Student: The surface this nanobody covers is mostly helical, with exposed hydrophobic side chains among charged ones. It belongs to a bacterial ABM domain-containing protein.

The target sequence is MWRSDDGPILFRNTMRITDGHLEEFRDAVRRAVEFVEAHGPQLMVDVFVDEERMVAHSYQLYRDSDAIREHWQLSDPYIRGVMEHCAVESFEVHGDPDDDIRAGLRPMAEGGVPLTITGRTVGFARFV

The starting nanobody is EVQLVESGGGLVQAGGSLRLSCVASGISLDNAITAWYRQPPGNERDWVATIMFGQTYYADSVKGRFTVSRDNAKNTLYLQMNSLEPEDTATYYCWDFLDDIWGQGTLVTVSS

A model of the two together, with the target as the first chain:
């Protein structure tokens, strides 16, 4: 059980899927998720698509900020592949990412994407 | 050794255009999070534009006038600056996020 921001960091990325690109988006997401399941540092990745609204939500759980940097470096071609078919509508961070990760997210926020970073009160995770 | 070298700065009249280049060595820009910053005389460094995961983001003050782009074959980041204003006068720097590496800067002076 975590009682402070020492625990993992959760990203919730809300993406607006480009009109007419639903299947390309699904295919790109599948490829990205398969890659990170095999090679990536995330403790959890889960992606949900609302076809009616053409919006997707990605939930990614990282052990720490180093894992985030590792994903950004390792997975760049797959992230780009997904981003060819969508735009970030909002971005939520839960936990306490370090200053480098905060700086890496800042251009997106200053470019007009709503960004929130919210500290943990309490939590736990149970994995099989 | 990772190195970023900016070029293309100079004196230009208001309303003019200029293209800045940032050539990288020791690192590939293809899979990098890269940005342009500027430091007006006597002021702090301000963010201008970023390429991140194939997406581009711009500060409100330059949106619609500046375009950031990248040529992966030349390992070069570009900043196309149109409709320049005297307030755009600054030293422009390129930056690589993962290595936290800055170029030495190129001076842009916009005269009225």
């Amino acid at each position: 059980m975590w009682r402070s921001d020492d625990g993992p960091i959760l990203f919730r990325n809300t993406m607006r899927i480009t009109d007419g690109h639903l299947e390309e988006f699904r295919d790109a997401v599948r490829r990205a998720v398969e890659f990170v399941e095999a090679h990536g540092p995330q403790l959890m990745v889960d992606v949900f698509v609302d076809e009616e609204r053409m919006v997707a939500h990605s939930y990614q759980l990282y052990r720490d900020s180093d894992a985030i940097r590792e994903h950004w470096q390792l997975s760049d071609p797959y992230i780009r592949g997904v981003m060819e078919h969508c735009a970030v509508e909002s971005f939520e961070v839960h936990g306490d990412p370090d200053d480098d990760i905060r700086a890496g997210l800042r251009p997106m926020a200053e470019g007009g994407v709503p960004l929130t970073i919210t500290g943990r009160t309490v939590g736990f995770a149970r994995f099989v | 050794e990772v190195q970023l070298v900016e070029s293309g700065g100079g004196l230009v009249q208001a309303g003019g255009s200029l293209r800045l280049s940032c050539v990288a060595s020791g690192i590939s820009l293809d899979n990098a999070i890269t940005a342009w910053y500027r430091q007006p005389p006597g002021n702090e460094r301000d963010w201008v534009a970023t390429i991140m995961f194939g997406q581009t983001y711009y500060a409100d003050s330059v949106k619609g006038r500046f375009t950031v782009s990248r040529d992966n074959a030349k390992n070069t980041l570009y900043l196309q600056m149109n409709s320049l204003e005297p307030e755009d006068t600054a030293t422009y720097y390129c930056w690589d996020f993962l290595d936290d590496i800055w170029g030495q800067g190129t001076l842009v002076t916009v005269s009225s």

How should I read the substitutions?

Tutor: Each candidate is compared with the parent, the best design so far. The structures and binding effects here all come from prediction rather than measurement. Numbering runs sequentially along each chain, without an antibody scheme.

Student: What does A32->P do in the binder's CDR1?

Tutor: It is predicted to improve binding greatly, and this candidate becomes the parent. Alanine has no lasting contact, whereas proline rests against target W72 and D76. Binder N31 also trades its contact with D76 for a backbone hydrogen bond to target R80. Proline restricts the backbone, so it may hold the loop in a shape that suits this helix.

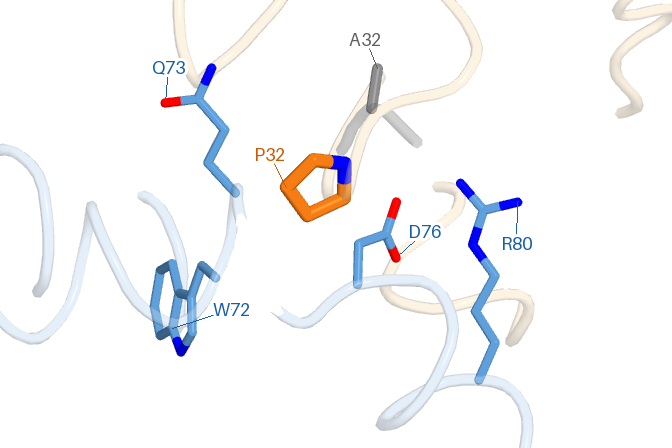
A32->P is shown with the old side chain gray, the new one orange, and target W72, Q73, D76 and R80 blue. Throughout, dashed lines are the polar contacts of just the one model drawn; the text goes by what most predictions agree on, which may be fewer bonds.

Student: What about Y57->L in CDR2?

Tutor: Predicted affinity is essentially unchanged, so tyrosine stays. Leucine keeps the contact with target M108 and adds P107, suggesting that this nonpolar patch does not require an aromatic partner.

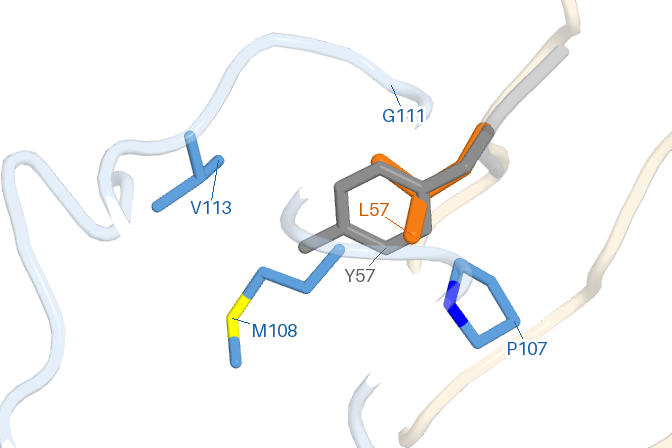
Y57->L is shown with target P107, M108, G111 and V113.

Student: And D30->Y with I33->W, both in CDR1?

Tutor: The pair is predicted to bind far more weakly and is dropped. Binder position 30 exchanges a salt bridge with target R80 for packing against D76, and binder N31 loses its hydrogen bond. Tryptophan keeps isoleucine's contacts with target W72 and G104 and adds L105. Lost polar bonds or excess bulk could be responsible.

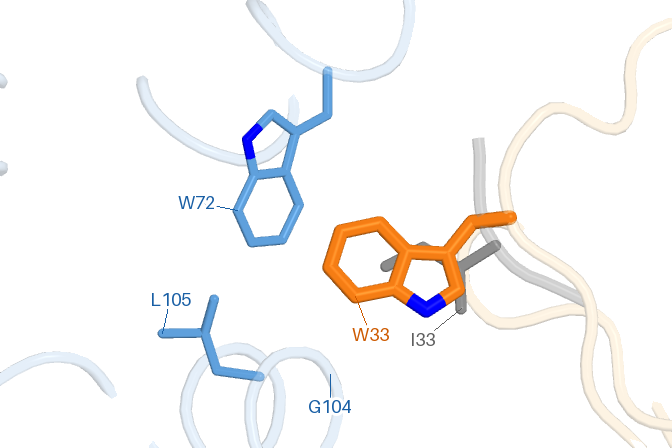
I33->W is shown with target W72, G104 and L105.

Student: How does P32->E fare?

Tutor: It scores below the parent, so proline remains. Glutamate still touches target W72 and D76, but it probably loosens the loop and places a negative charge near the acidic D76.

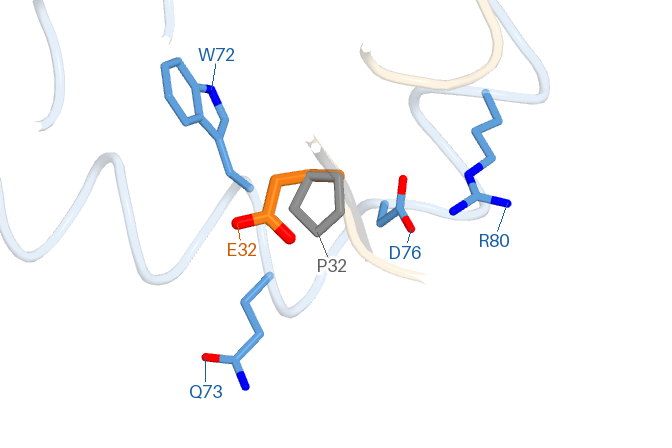
P32->E appears beside target W72, Q73, D76 and R80.

Student: Suppose P32->L comes with F53->V in CDR2.

Tutor: Predicted affinity is much lower, and neither is kept. In the parent, both residues lie against target W72 and D76, and the phenylalanine also reaches I79. This candidate cannot be placed reliably on the target, so its contacts offer no explanation.

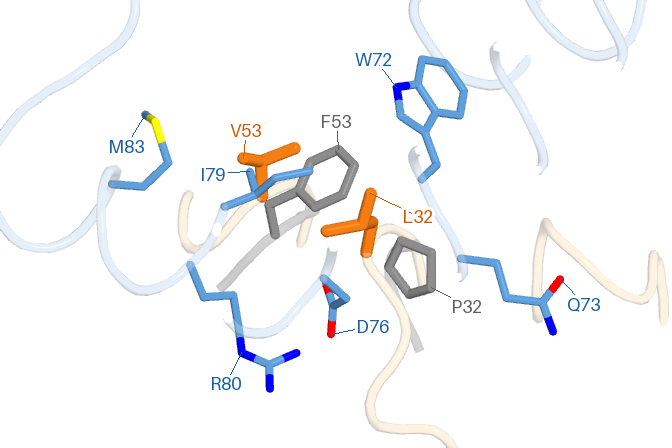
P32->L and F53->V are shown with target residues including W72, D76 and I79.

Student: What happens with L98->M in CDR3?

Tutor: This candidate is predicted to bind more tightly and becomes the parent. Leucine touches only target Q73, while methionine reaches W72 as well. Its flexible, unbranched chain may settle more easily against the indole ring.

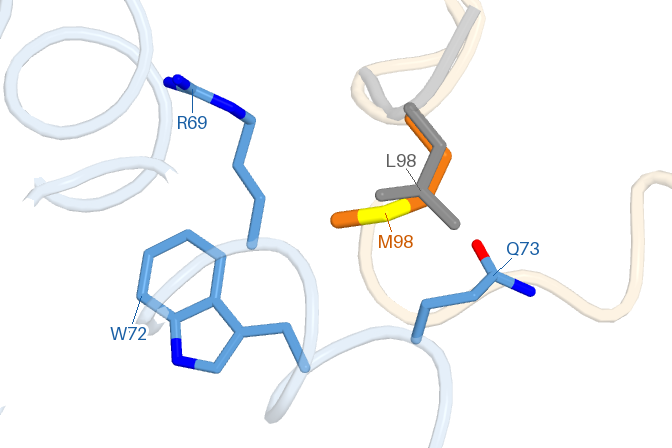
L98->M is shown with target R69, W72 and Q73.

Student: And G54->N in CDR2?

Tutor: It scores level with the parent, which keeps glycine. Asparagine turns a glancing contact with target R80 into a fuller one, and binder D30 no longer sits close to the like-charged target D76. Neither change brings a clear predicted benefit.

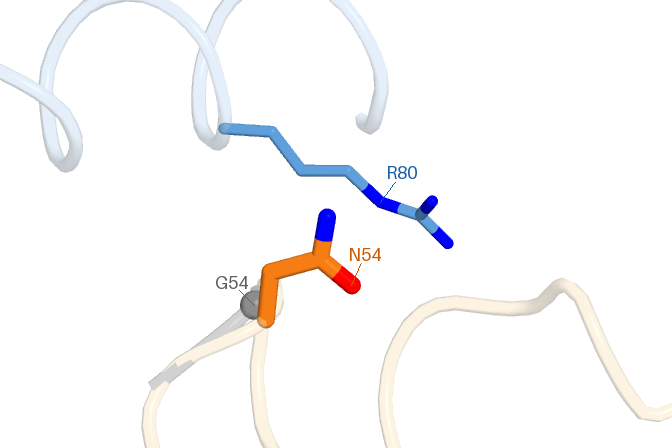
G54->N appears beside target R80.

Student: What about N31->Y together with Y57->M?

Tutor: They are predicted to impair binding severely, so the parent stands. Tyrosine at 31 meets target Q73 but gives up the backbone hydrogen bond to R80. Methionine preserves the contact with target M108, while binder K63 loses its hydrogen bond to the backbone of target G111. Either substitution could contribute.

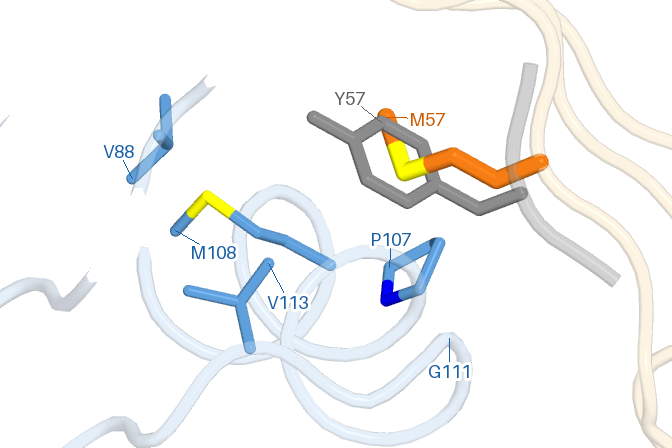
Y57->M is shown with target residues including P107, M108 and G111.

Student: What does F53->V do alone?

Tutor: Predicted affinity is far lower, and phenylalanine stays. Its ring spans target W72, D76 and I79, whereas valine reaches only I79. Being hydrophobic is apparently insufficient here without the size to cover that helix face.

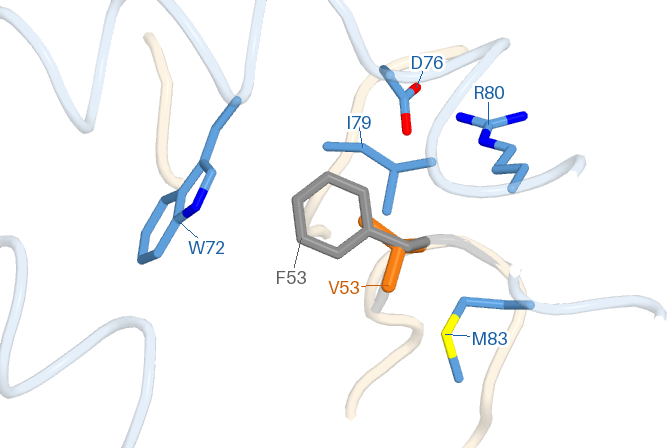
F53->V is shown with target W72, D76, I79, R80 and M83.

Student: And N31->Y alone?

Tutor: It is predicted to bind more weakly and is set aside. The backbone hydrogen bond to target R80 disappears, tyrosine finds no stable partner, and binder I33 loses touch with target G104. The bulky ring may shift the loop.

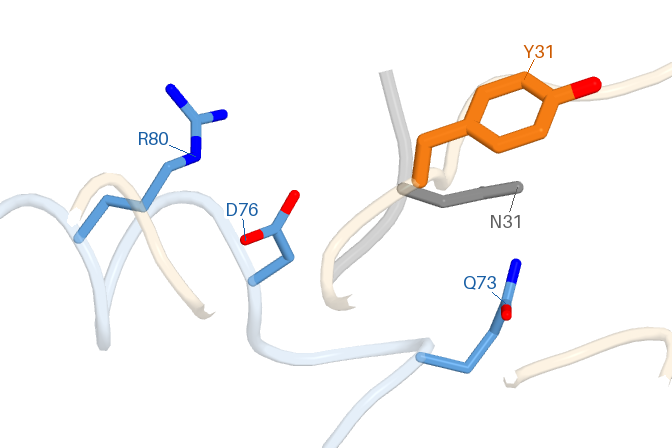
N31->Y appears with target Q73, D76 and R80.

Student: How about T50->F in CDR2 with F97->T in CDR3?

Tutor: That candidate scores far below the parent and is discarded. In the parent, binder T50 meets target P107, and binder F97 lies among target W72, D100, I101 and G104. No trustworthy arrangement emerges for the new complex, so crowding at 50 and lost packing at 97 are only possibilities.

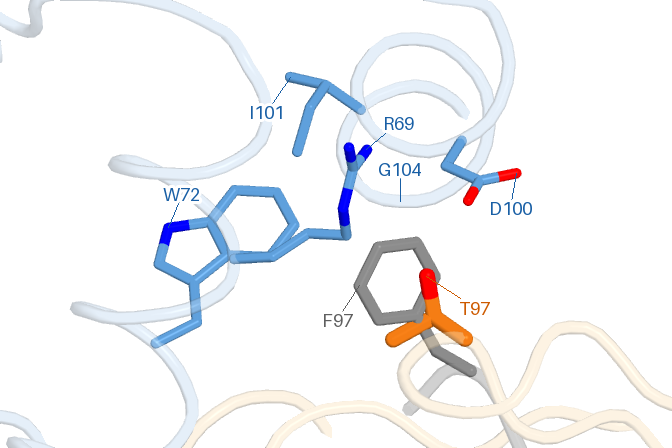
F97->T is shown with target R69, W72, D100, I101 and G104.

Student: What follows from N31->H plus F53->L?

Tutor: The pair is predicted to bind much more weakly, and neither carries forward. Histidine only grazes target Q73, D76 and R80, without the backbone hydrogen bond. Leucine, like valine, keeps target I79 but loses W72 and D76. Both losses plausibly matter, though their shares are unknown.

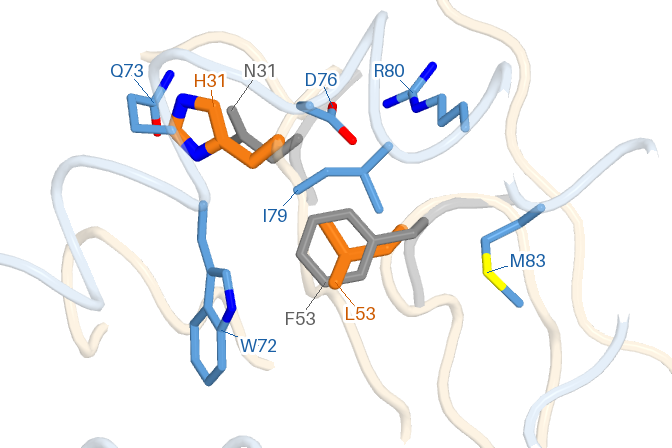
N31->H and F53->L appear with target residues including W72, D76, I79 and R80.

Student: And F53->W with Y58->G, both in CDR2?

Tutor: Predicted affinity is lower, so the parent is retained. Tryptophan keeps phenylalanine's partners and adds target R80, while binder M52 gains target L105. Position 58 hardly meets the target before or after. These contacts do not explain the decline.

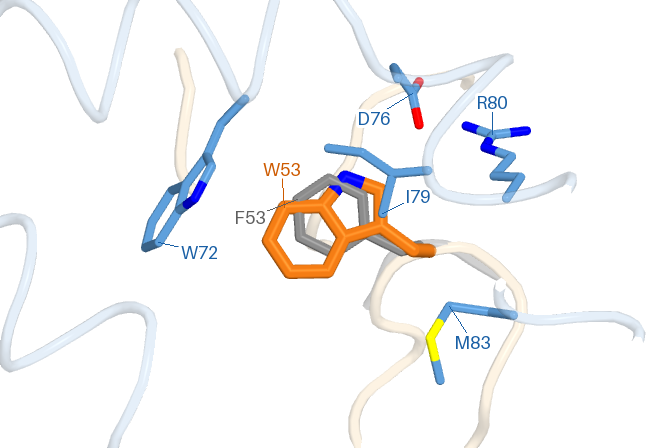
F53->W is shown with target W72, D76, I79, R80 and M83.

Student: What about Y58->K?

Tutor: Predicted binding is about the same, and tyrosine stays. Both side chains merely brush target E110 and G111, and lysine forms no salt bridge with that glutamate.

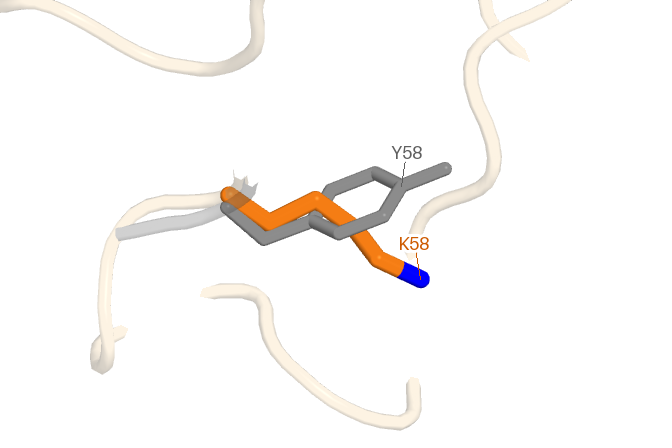
Y58->K is shown with no target residue near enough to draw.

Student: How does N31->D compare?

Tutor: It scores on a par with the parent and is not adopted. Aspartate resembles asparagine in shape and preserves the backbone hydrogen bond to target R80. Its negative charge brings no evident advantage, despite the nearby arginine.

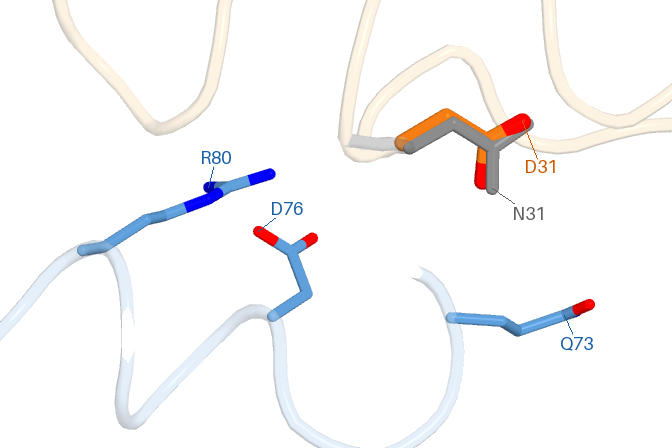
N31->D appears with target Q73, D76 and R80.

Student: What about N31->K with F97->Y?

Tutor: Together they are predicted to improve binding, giving a new parent. Lysine retains the backbone hydrogen bond to target R80. Tyrosine keeps the ring against target W72, D100 and G104, loses I101, and adds a hydrogen bond to the backbone of D100, presumably through its hydroxyl. The binder's own D100 also ceases to sit near target D100, which may ease repulsion. Neither substitution is tested alone, so the gain belongs to the pair.

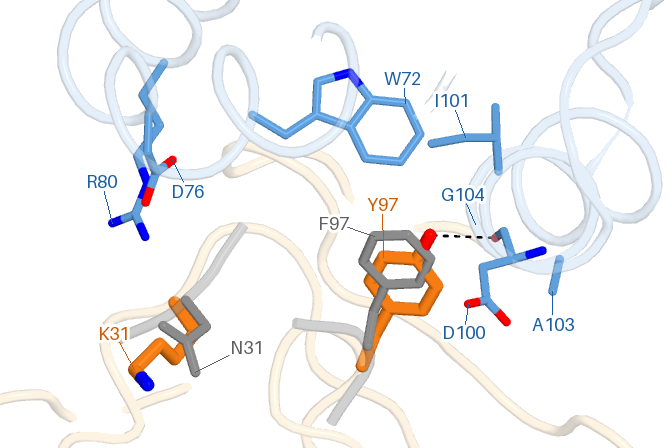
N31->K and F97->Y are shown with target residues including W72, R80, D100 and G104.

Student: And M98->F?

Tutor: Predicted affinity hardly moves, so methionine remains. Phenylalanine keeps target W72 and Q73 and adds R69. Reaching W72, which both do and leucine does not, may be what counts.

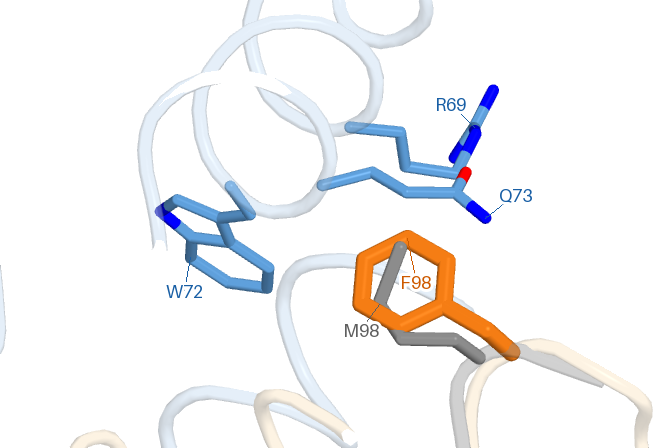
M98->F appears beside target R69, W72 and Q73.

Student: What does P32->A do in this parent?

Tutor: The reversion is predicted to impair binding sharply, and proline is kept. Alanine loses the contact with target D76, and binder I33 loses target W72. The backbone hydrogen bond to target R80 moves from binder K31 to D30. This supports the idea that proline positions its neighbors.

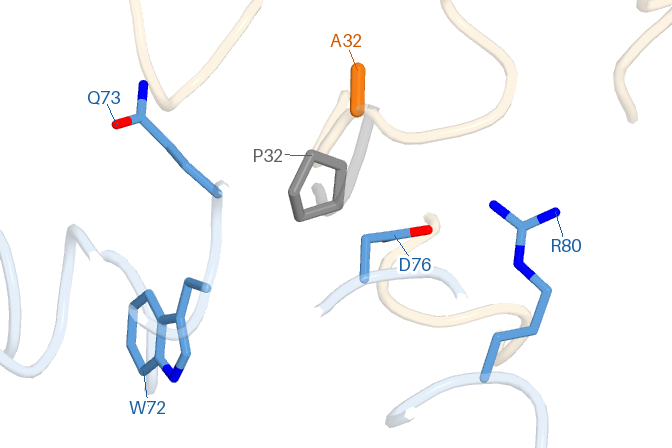
P32->A is shown with target W72, Q73, D76 and R80.

Student: Which design comes out best overall?

Tutor: The one carrying N31->K, A32->P, F97->Y and L98->M. It is predicted to bind far more tightly than the starting nanobody, with a confidently modelled interface.

Its sequence is EVQLVESGGGLVQAGGSLRLSCVASGISLDKPITAWYRQPPGNERDWVATIMFGQTYYADSVKGRFTVSRDNAKNTLYLQMNSLEPEDTATYYCWDYMDDIWGQGTLVTVSS

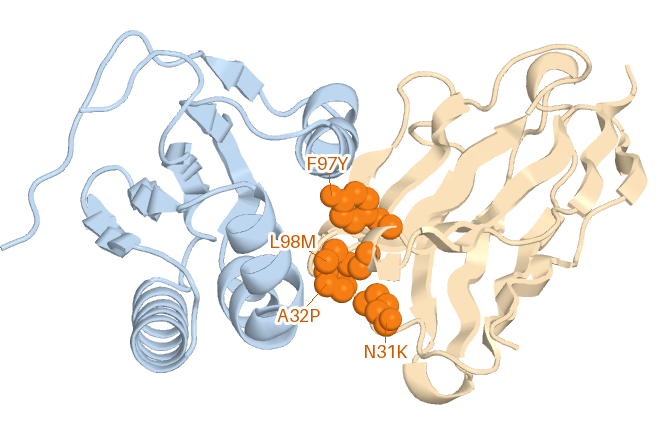
The whole final complex shows the target in pale blue, the binder in pale orange, and side chains that differ from the start as orange spheres.

Student: So what does this target want from a binder?

Tutor: The predictions favor nonpolar packing around target W72, supplied by binder I33, F53, Y97 and M98. Phenylalanine suits 53, where it spans target W72, D76 and I79, and methionine or phenylalanine suits 98. At 97 they favor an aromatic ring, with tyrosine, alongside K31, adding a hydrogen bond to the target backbone.

In CDR1 they favor proline at 32 and a residue at 31 that preserves the backbone bond to target R80, as asparagine, aspartate and lysine do. Binder D30 supplies a salt bridge to the same arginine. Binder W47, T50 and Y57 cover the patch around target P107, and leucine is tolerated at 57.

They disfavor alanine or glutamate at 32, tyrosine at 31, and smaller aliphatic residues at 53. D30->Y with I33->W, T50->F with F97->T, and F53->W with Y58->G are disfavored as pairs. Extra contact alone does not reliably raise predicted affinity, so the priority is to preserve the shape of CDR1 and the packing around target W72.